Substitutions in a minibinder designed against a PemK/MazF family toxin

The target was a type II toxin-antitoxin system PemK/MazF family toxin from Halobacteria.

Target sequence: MKRDADGEIVAFERGDVVWGVDPFKQDSHGTTESPDGGVAPRPWLVISTEAVPFHPEQYLCLTLTTRTWHEDAIPLAADDWVVGGAPAESSILPWSLSAIKHTFLDTTGELVARLDSVPDDDLPETGYQGQLDAAVTDAATQHIIDYLDASLHA

Starting minibinder sequence: SDEEEQEEIDEMYMEIFKENVKELVEEMDEILENPDLDNDEKFKFVLVLMKALIKLFFEVLRNVEDEEKKLEAFDIYSYNSQRFLDVLFKLKS

In silico complex, binder last:
């Protein structure tokens, strides 16, 4: 990720993993949570570059999960992280392509502070979790490319 | 002129994109309401529709040149892809 001279996060980069809101529960401005409080933040892997329209205002992302998935999930090892890491085993869901606005990503730590796993006296400054190695990010992106090339008819 | 022709092409791709996205959502709703399908079967069929949505999104981005129309396509994709993802997660919960 990139910071400006004042230390503010101004852009995320391909391979960055950052917590953010579930966009389905957002209004057109991307900050509204569900009234029932049922939507937890998600870790998003940025797979796009500055070539995507309106970078760095929005990104293409895949989500990470700790659930057991059988189809197409890409398990992450500790050495797949070039920065940071996850406390539990995680996988990338390569079909989970989402278009995420920068303002939905946790640049302040407010979303990640609501996670039960974060102690009240050790709050992180941001929801930035780290960066994945290019090889695993490329492997996940290759699934998207394969979907574009494949026939979707039975 | 070439500019007028490209604007007509952009409008055509946006109209096709919006229409096809609406059809994919309707197909997803029909799958979810089908009593003859279990959740594993529903998941597999909805995943095919999600992959089709991805393909439609990149097709419109590849062929549309107008940046405001690209932004609209991003907004449409963002809203609809999250609906498909929410469904897929619920079917596997």
């Amino acid at each position: 990720m990139k910071r400006d001279a004042d230390g503010e996060i101004v852009a995320f980069e391909r391979g960055d993993v950052v917590w953010g809101v579930d966009p389905f529960k957002q209004d057109s401005h991307g900050t509204t949570e569900s009234p029932d409080g049922g939507v937890a933040p998600r870790p998003w892997l940025v797979i796009s570059t500055e070539a995507v329209p309106f970078h760095p205002e929005q990104y293409l992302c895949l989500t990470l999960t700790t659930r057991t998935w059988h189809e197409d999930a890409i398990p992450l090892a500790a050495d797949d992280w070039v920065v940071g890491g996850a406390p539990a085993e995680s996988s990338i869901l390569p079909w989970s392509l989402s278009a995420i606005k920068h303002t939905f990503l946790d640049t302040t730590g407010e979303l990640v502070a609501r996670l039960d796993s974060v102690p009240d006296d050790d709050l992180p400054e941001t929801g930035y979790q780290g960066q994945l190695d290019a090889a695993v990010t490329d492997a996940a992106t290759q699934h998207i490319i394969d979907y574009l090339d494949a026939s979707l008819h039975a | 002129s070439d500019e007028e022709e490209q604007e007509e092409i952009d409008e055509m791709y946006m109209e096709i994109f919006k229409e096809n996205v609406k059809e994919l959502v309707e197909e997803m709703d029909e799958i979810l309401e089908n009593p003859d399908l279990d959740n594993d079967e529903k998941f597999k069929f909805v995943l095919v529709l999600m992959k089709a949505l991805i393909k439609l999104f990149f097709e419109v981005l590849r062929n549309v040149e107008d940046e405001e129309k690209k932004l609209e396509a991003f907004d449409i994709y963002s809203y609809n892809s999250q609906r498909f993802l929410d469904v897929l997660f619920k079917l596997k919960s």

All structures and binding changes were computed, not measured, and reflect how a predictive model judged each variant's interface.

With S93R in place, the binder was predicted to outbind the starting design. The serine, in the binder's terminal loop, had only grazed target R67, and the arginine found no stable partner. Elsewhere, binder K55 gained a hydrogen bond to the backbone of target A150 and binder F74 came to rest against target F54, so any benefit seemed indirect. S93R was carried forward.

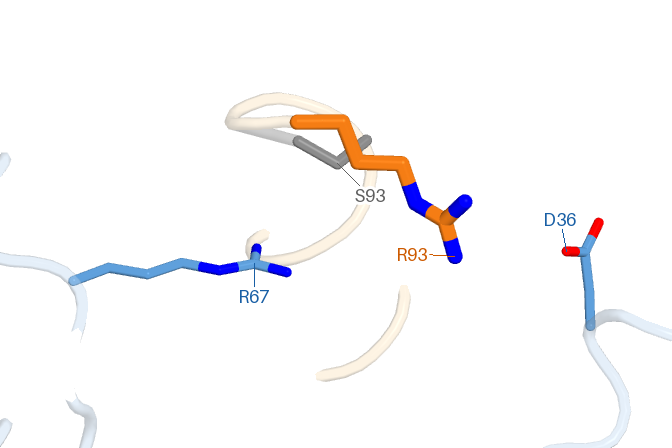
S93R near target D36 and R67, with the old side chain in gray, the new one in orange and target residues in blue. In every panel, a dashed line is a polar contact in that particular model; the text follows the consensus of the predictions, so the two can differ.

The pairing of L47F and K51R, both in the binder's second helix, severely hurt predicted binding. L47 had packed against target W95, while K51 had formed a salt bridge with target D72 and lain against Y147. The variant could not be placed reliably on the target. The larger side chains may have crowded the site, but neither could be blamed individually, and both were discarded.

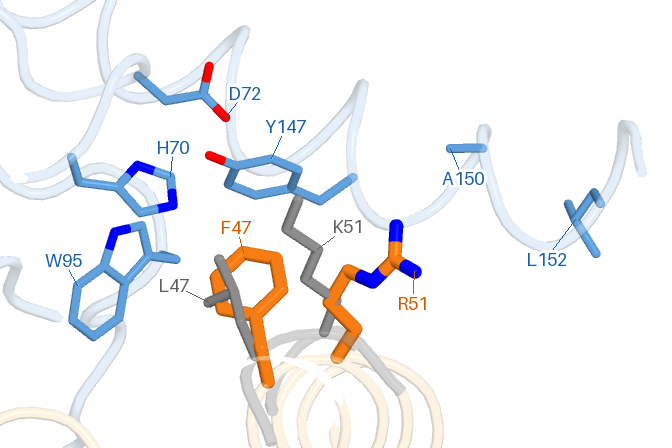
L47F and K51R with target H70, D72, W95 and Y147.

For the L47A variant, predicted binding deteriorated sharply, and again no dependable bound arrangement emerged. Alanine is probably too short to cover target W95 as leucine had, which suggested that this hydrophobic contact helped to seat the helix. Leucine was retained.

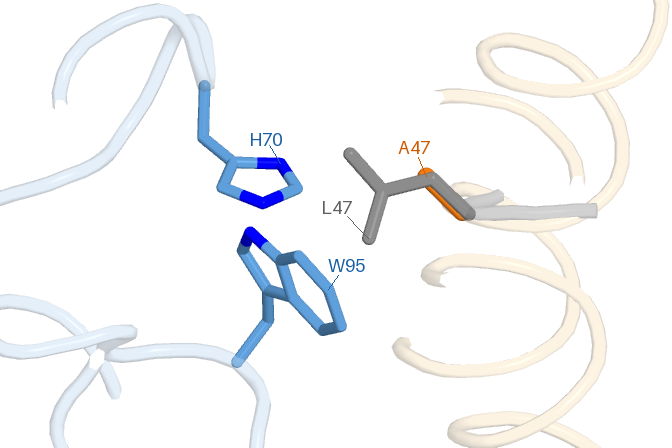
L47A with target H70 and W95.

With S78G in the third helix, the binder was predicted to outbind the best design so far. The serine's hydrogen bond to the backbone of target A99 was lost, and glycine only brushed F24 and A99. However, binder D75 recovered a salt bridge with target K101, and binder F89 and K92 made backbone hydrogen bonds to target R67. Although glycine usually destabilizes helices, removing the side chain may have let this one settle better against the target. S78G was kept.

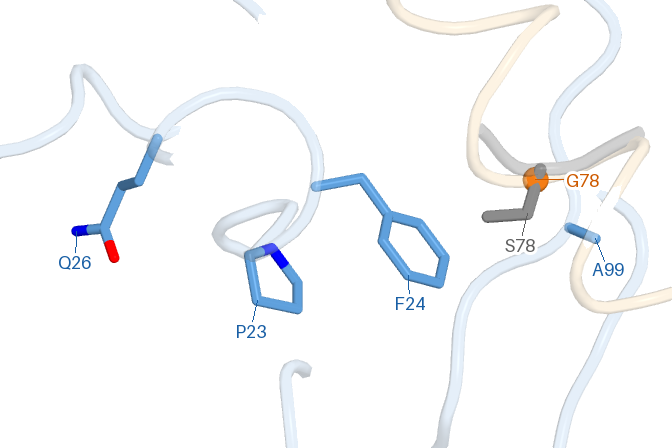
S78G with target P23, F24, Q26 and A99.

The next substitution, L71I, greatly hurt predicted binding. Both side chains packed against target F54 from the third helix, but the variant lost the distant backbone hydrogen bond between binder F89 and target R67. Isoleucine branches closer to the backbone and may have shifted the helix, although the contacts did not account for so large an effect. Leucine stayed.

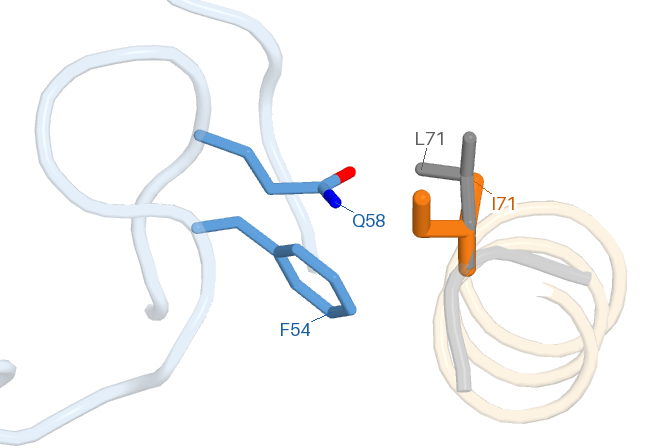
L71I with target F54 and Q58.

For the F74I variant, computed binding deteriorated steeply. The phenylalanine, one turn further along the helix, had lain against target V52, P53, F54 and Q58, whereas isoleucine reached only F54. Binder K70 also left target F54, and binder D75 lost its salt bridge. A smaller, branched side chain apparently could not fill this largely nonpolar site, and it was not adopted.

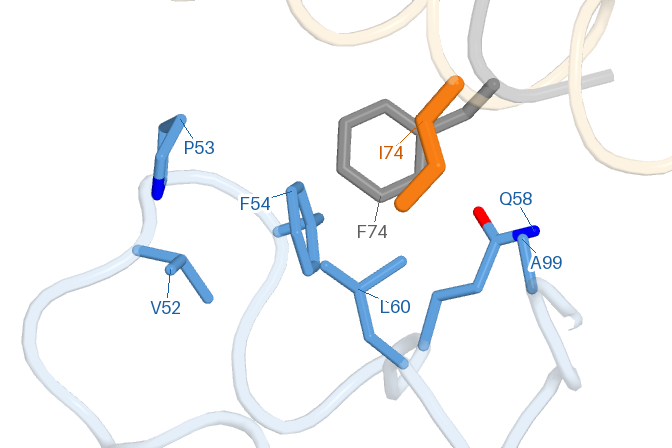
F74I with target V52, P53, F54 and Q58.

With G78Q in place, the binder was predicted to underperform the best design so far. Glutamine packed against target A99 and restored the hydrogen bond to its backbone, and binder L85 and F89 gained packing farther along. Meanwhile the D75 salt bridge broke, and binder Y77 and Y79 lost their packing on target S98 and F24, respectively. Serine and glutamine had both bonded to A99 and both fared worse than glycine, suggesting that room mattered more here than the bond. Glycine was retained.

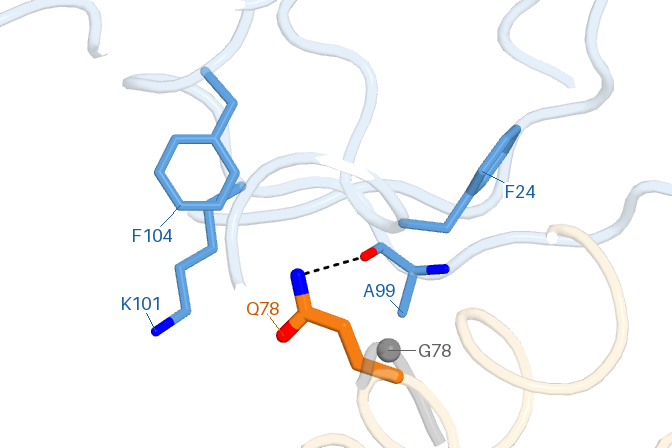
G78Q with target F24, A99, K101 and F104.

The substitution F74L badly hurt predicted binding. Leucine touched target F54, Q58 and A99 but gave up the phenylalanine's contacts with V52 and P53, and binder K70 again left target F54. Since both aliphatic replacements had lost V52 and P53, the site seemed to require the breadth of an aromatic ring as well as hydrophobicity. F74 was preserved.

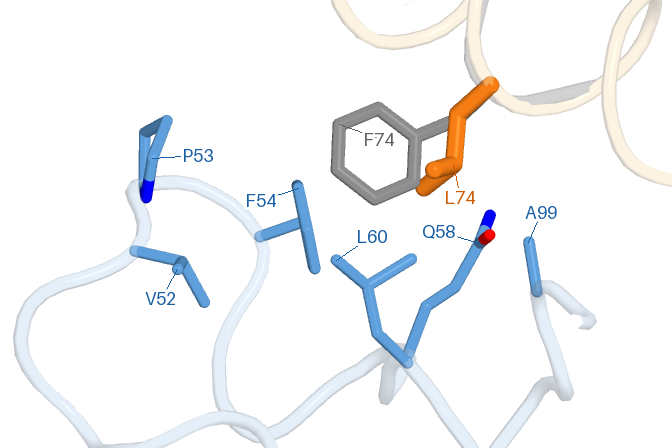
F74L with target V52, P53, F54, Q58 and A99.

For the variant combining K55R and L85I, predicted binding improved. In the second helix, arginine kept the lysine's packing on target L148 but lost its contacts with L152 and the A150 backbone. In the third, isoleucine stayed against target S96 and exchanged W95 for W44. Binder S81 gained packing and a hydrogen bond with target S98, and binder D86 formed a salt bridge with target R42. These gains flanked position 85 and may have reflected a closer fit there, but neither substitution was tested alone. Both were carried forward.

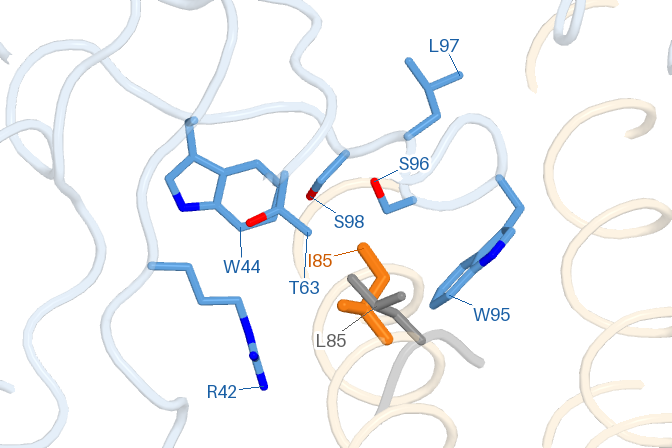
L85I with target R42, W44, W95, S96 and S98.

With F43Y and D75E in place, the binder was predicted roughly to match the best design so far. In the second helix, tyrosine abandoned the phenylalanine's packing on target W69 to pack and hydrogen-bond with H70 and E71. Glutamate kept the charge of D75 but not its salt bridge to target K101, and binder I85 and F89 also lost contacts. Gains and losses may have cancelled, or neither may have mattered much. The pair was not kept.

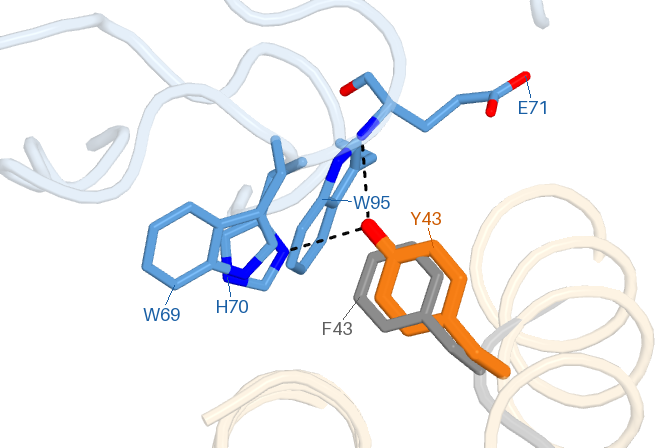
F43Y with target W69, H70, E71 and W95.

The substitution Y77V strongly hurt predicted binding. From the third helix, the tyrosine had packed along target L97 and S98 and hydrogen-bonded to the L97 backbone. Valine, short and without a hydroxyl, made no lasting contact. New packing by binder M50 and I54 on target W95 apparently did not compensate, and tyrosine was retained.

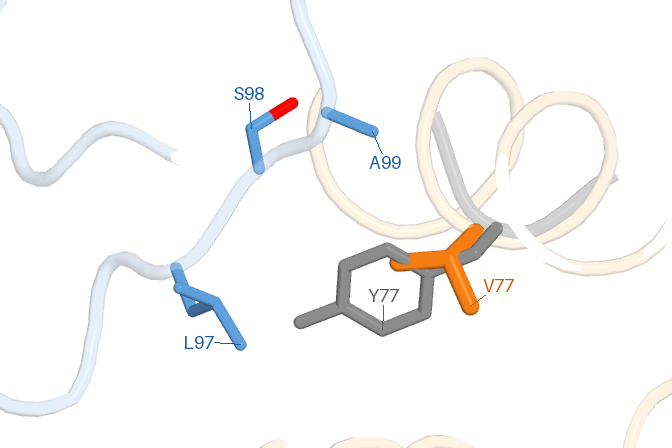
Y77V with target L97, S98 and A99.

For the R55Y variant, predicted binding persisted essentially unchanged. Tyrosine packed against target L148, as arginine and lysine had done. This contact therefore seemed to depend on nonpolar surface, which either a long side chain or a ring could supply, more than on positive charge. Arginine remained.

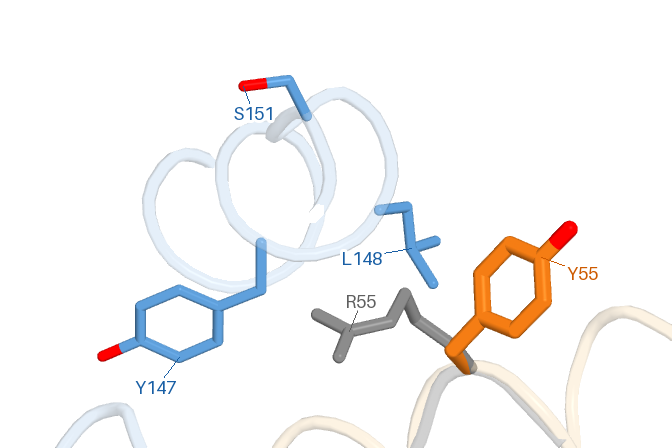
R55Y with target Y147, L148 and S151.

With K70M and R93Q in place, the binder was expected to bind about as well as the best design so far. Methionine, in the third helix, kept the lysine's packing on target F54 and added P53, while the terminal glutamine, like the arginine, scarcely met target R67. Binder E67 gained contact with target F54, and binder F58 lost target L60. Neither positive charge appeared essential, and neither substitution was carried forward.

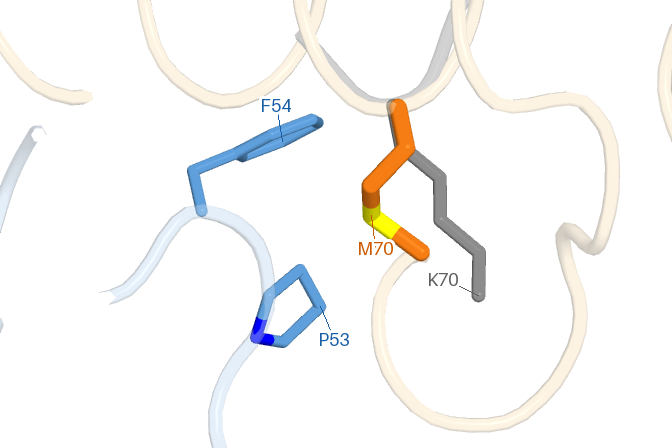
K70M with target P53 and F54.

The substitution L88D made little difference to predicted binding. The leucine, late in the third helix, had packed on target W95. Aspartate kept that contact and added hydrogen bonds with target H70 and, through the backbone, R67, while binder F58 and F89 lost packing on target L60 and L93, respectively. Nearby polar partners may have made the charge tolerable. Leucine was left in place.

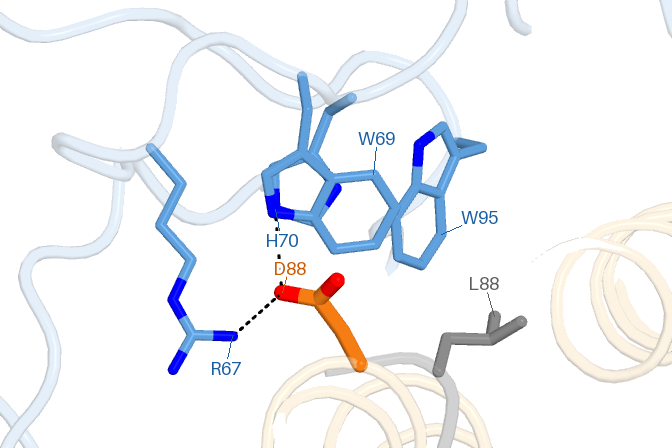
L88D with target R67, W69, H70 and W95.

For the F89Y variant, computed binding stayed about the same. The phenylalanine had packed among target R42, T63, T65, W69 and L93, with a backbone hydrogen bond to R67. Tyrosine packed on R42 and R67 and hydrogen-bonded to T65 and R67, but lost the other packing. Polar contacts seemed to replace nonpolar ones without net gain, and phenylalanine was kept.

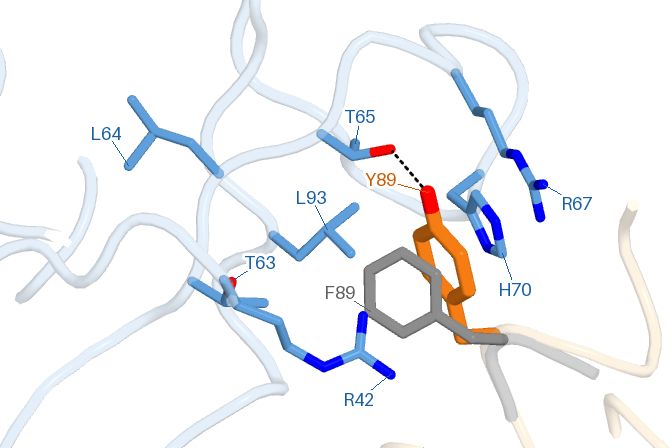
F89Y with target R42, T63, T65, R67 and L93.

The best design overall carried K55R, S78G, L85I and S93R. Its interface was modelled with confidence, and it was predicted to bind far better than the starting design.

Final sequence: SDEEEQEEIDEMYMEIFKENVKELVEEMDEILENPDLDNDEKFKFVLVLMKALIRLFFEVLRNVEDEEKKLEAFDIYGYNSQRFIDVLFKLKR

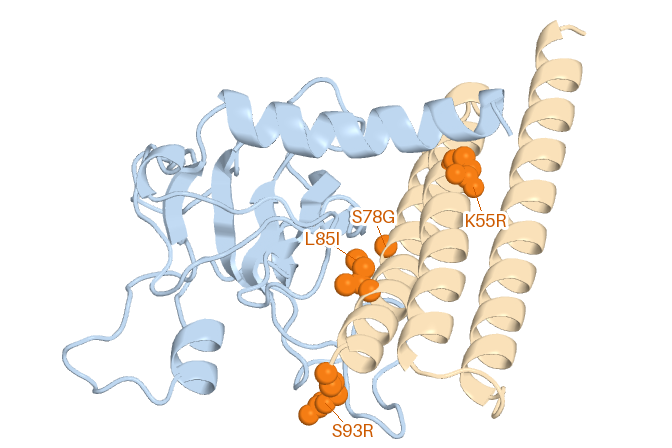
The final complex, with the target in pale blue, the binder in pale orange and side chains that differ from the start as orange spheres.

Overall, the predictions favored a binder whose second and third helices covered the target's nonpolar patches with closely matched side chains. They favored leucine at binder position 47 against target W95, leucine at 71 against target F54, phenylalanine at 74 across target V52 to F54 and Q58, and tyrosine at 77 along the strand bearing target L97 and S98. Binder I54, F57 and F58 added hydrophobic packing around target L60, L97, I144 and L148, although they were never varied. Glycine was preferred at 78, opposite target A99, and isoleucine at 85, against target W44 and S96, was favored in combination with R55.

Binder positions 43, 55, 70, 75, 88, 89 and 93 appeared more permissive, with the replacements tried there in the later variants bringing neither clear gain nor loss. The predictions argued against shrinking 47, enlarging 47 and 51 together, isoleucine at 71, aliphatic replacements at 74 or 77, and giving up space at 78 for a hydrogen bond.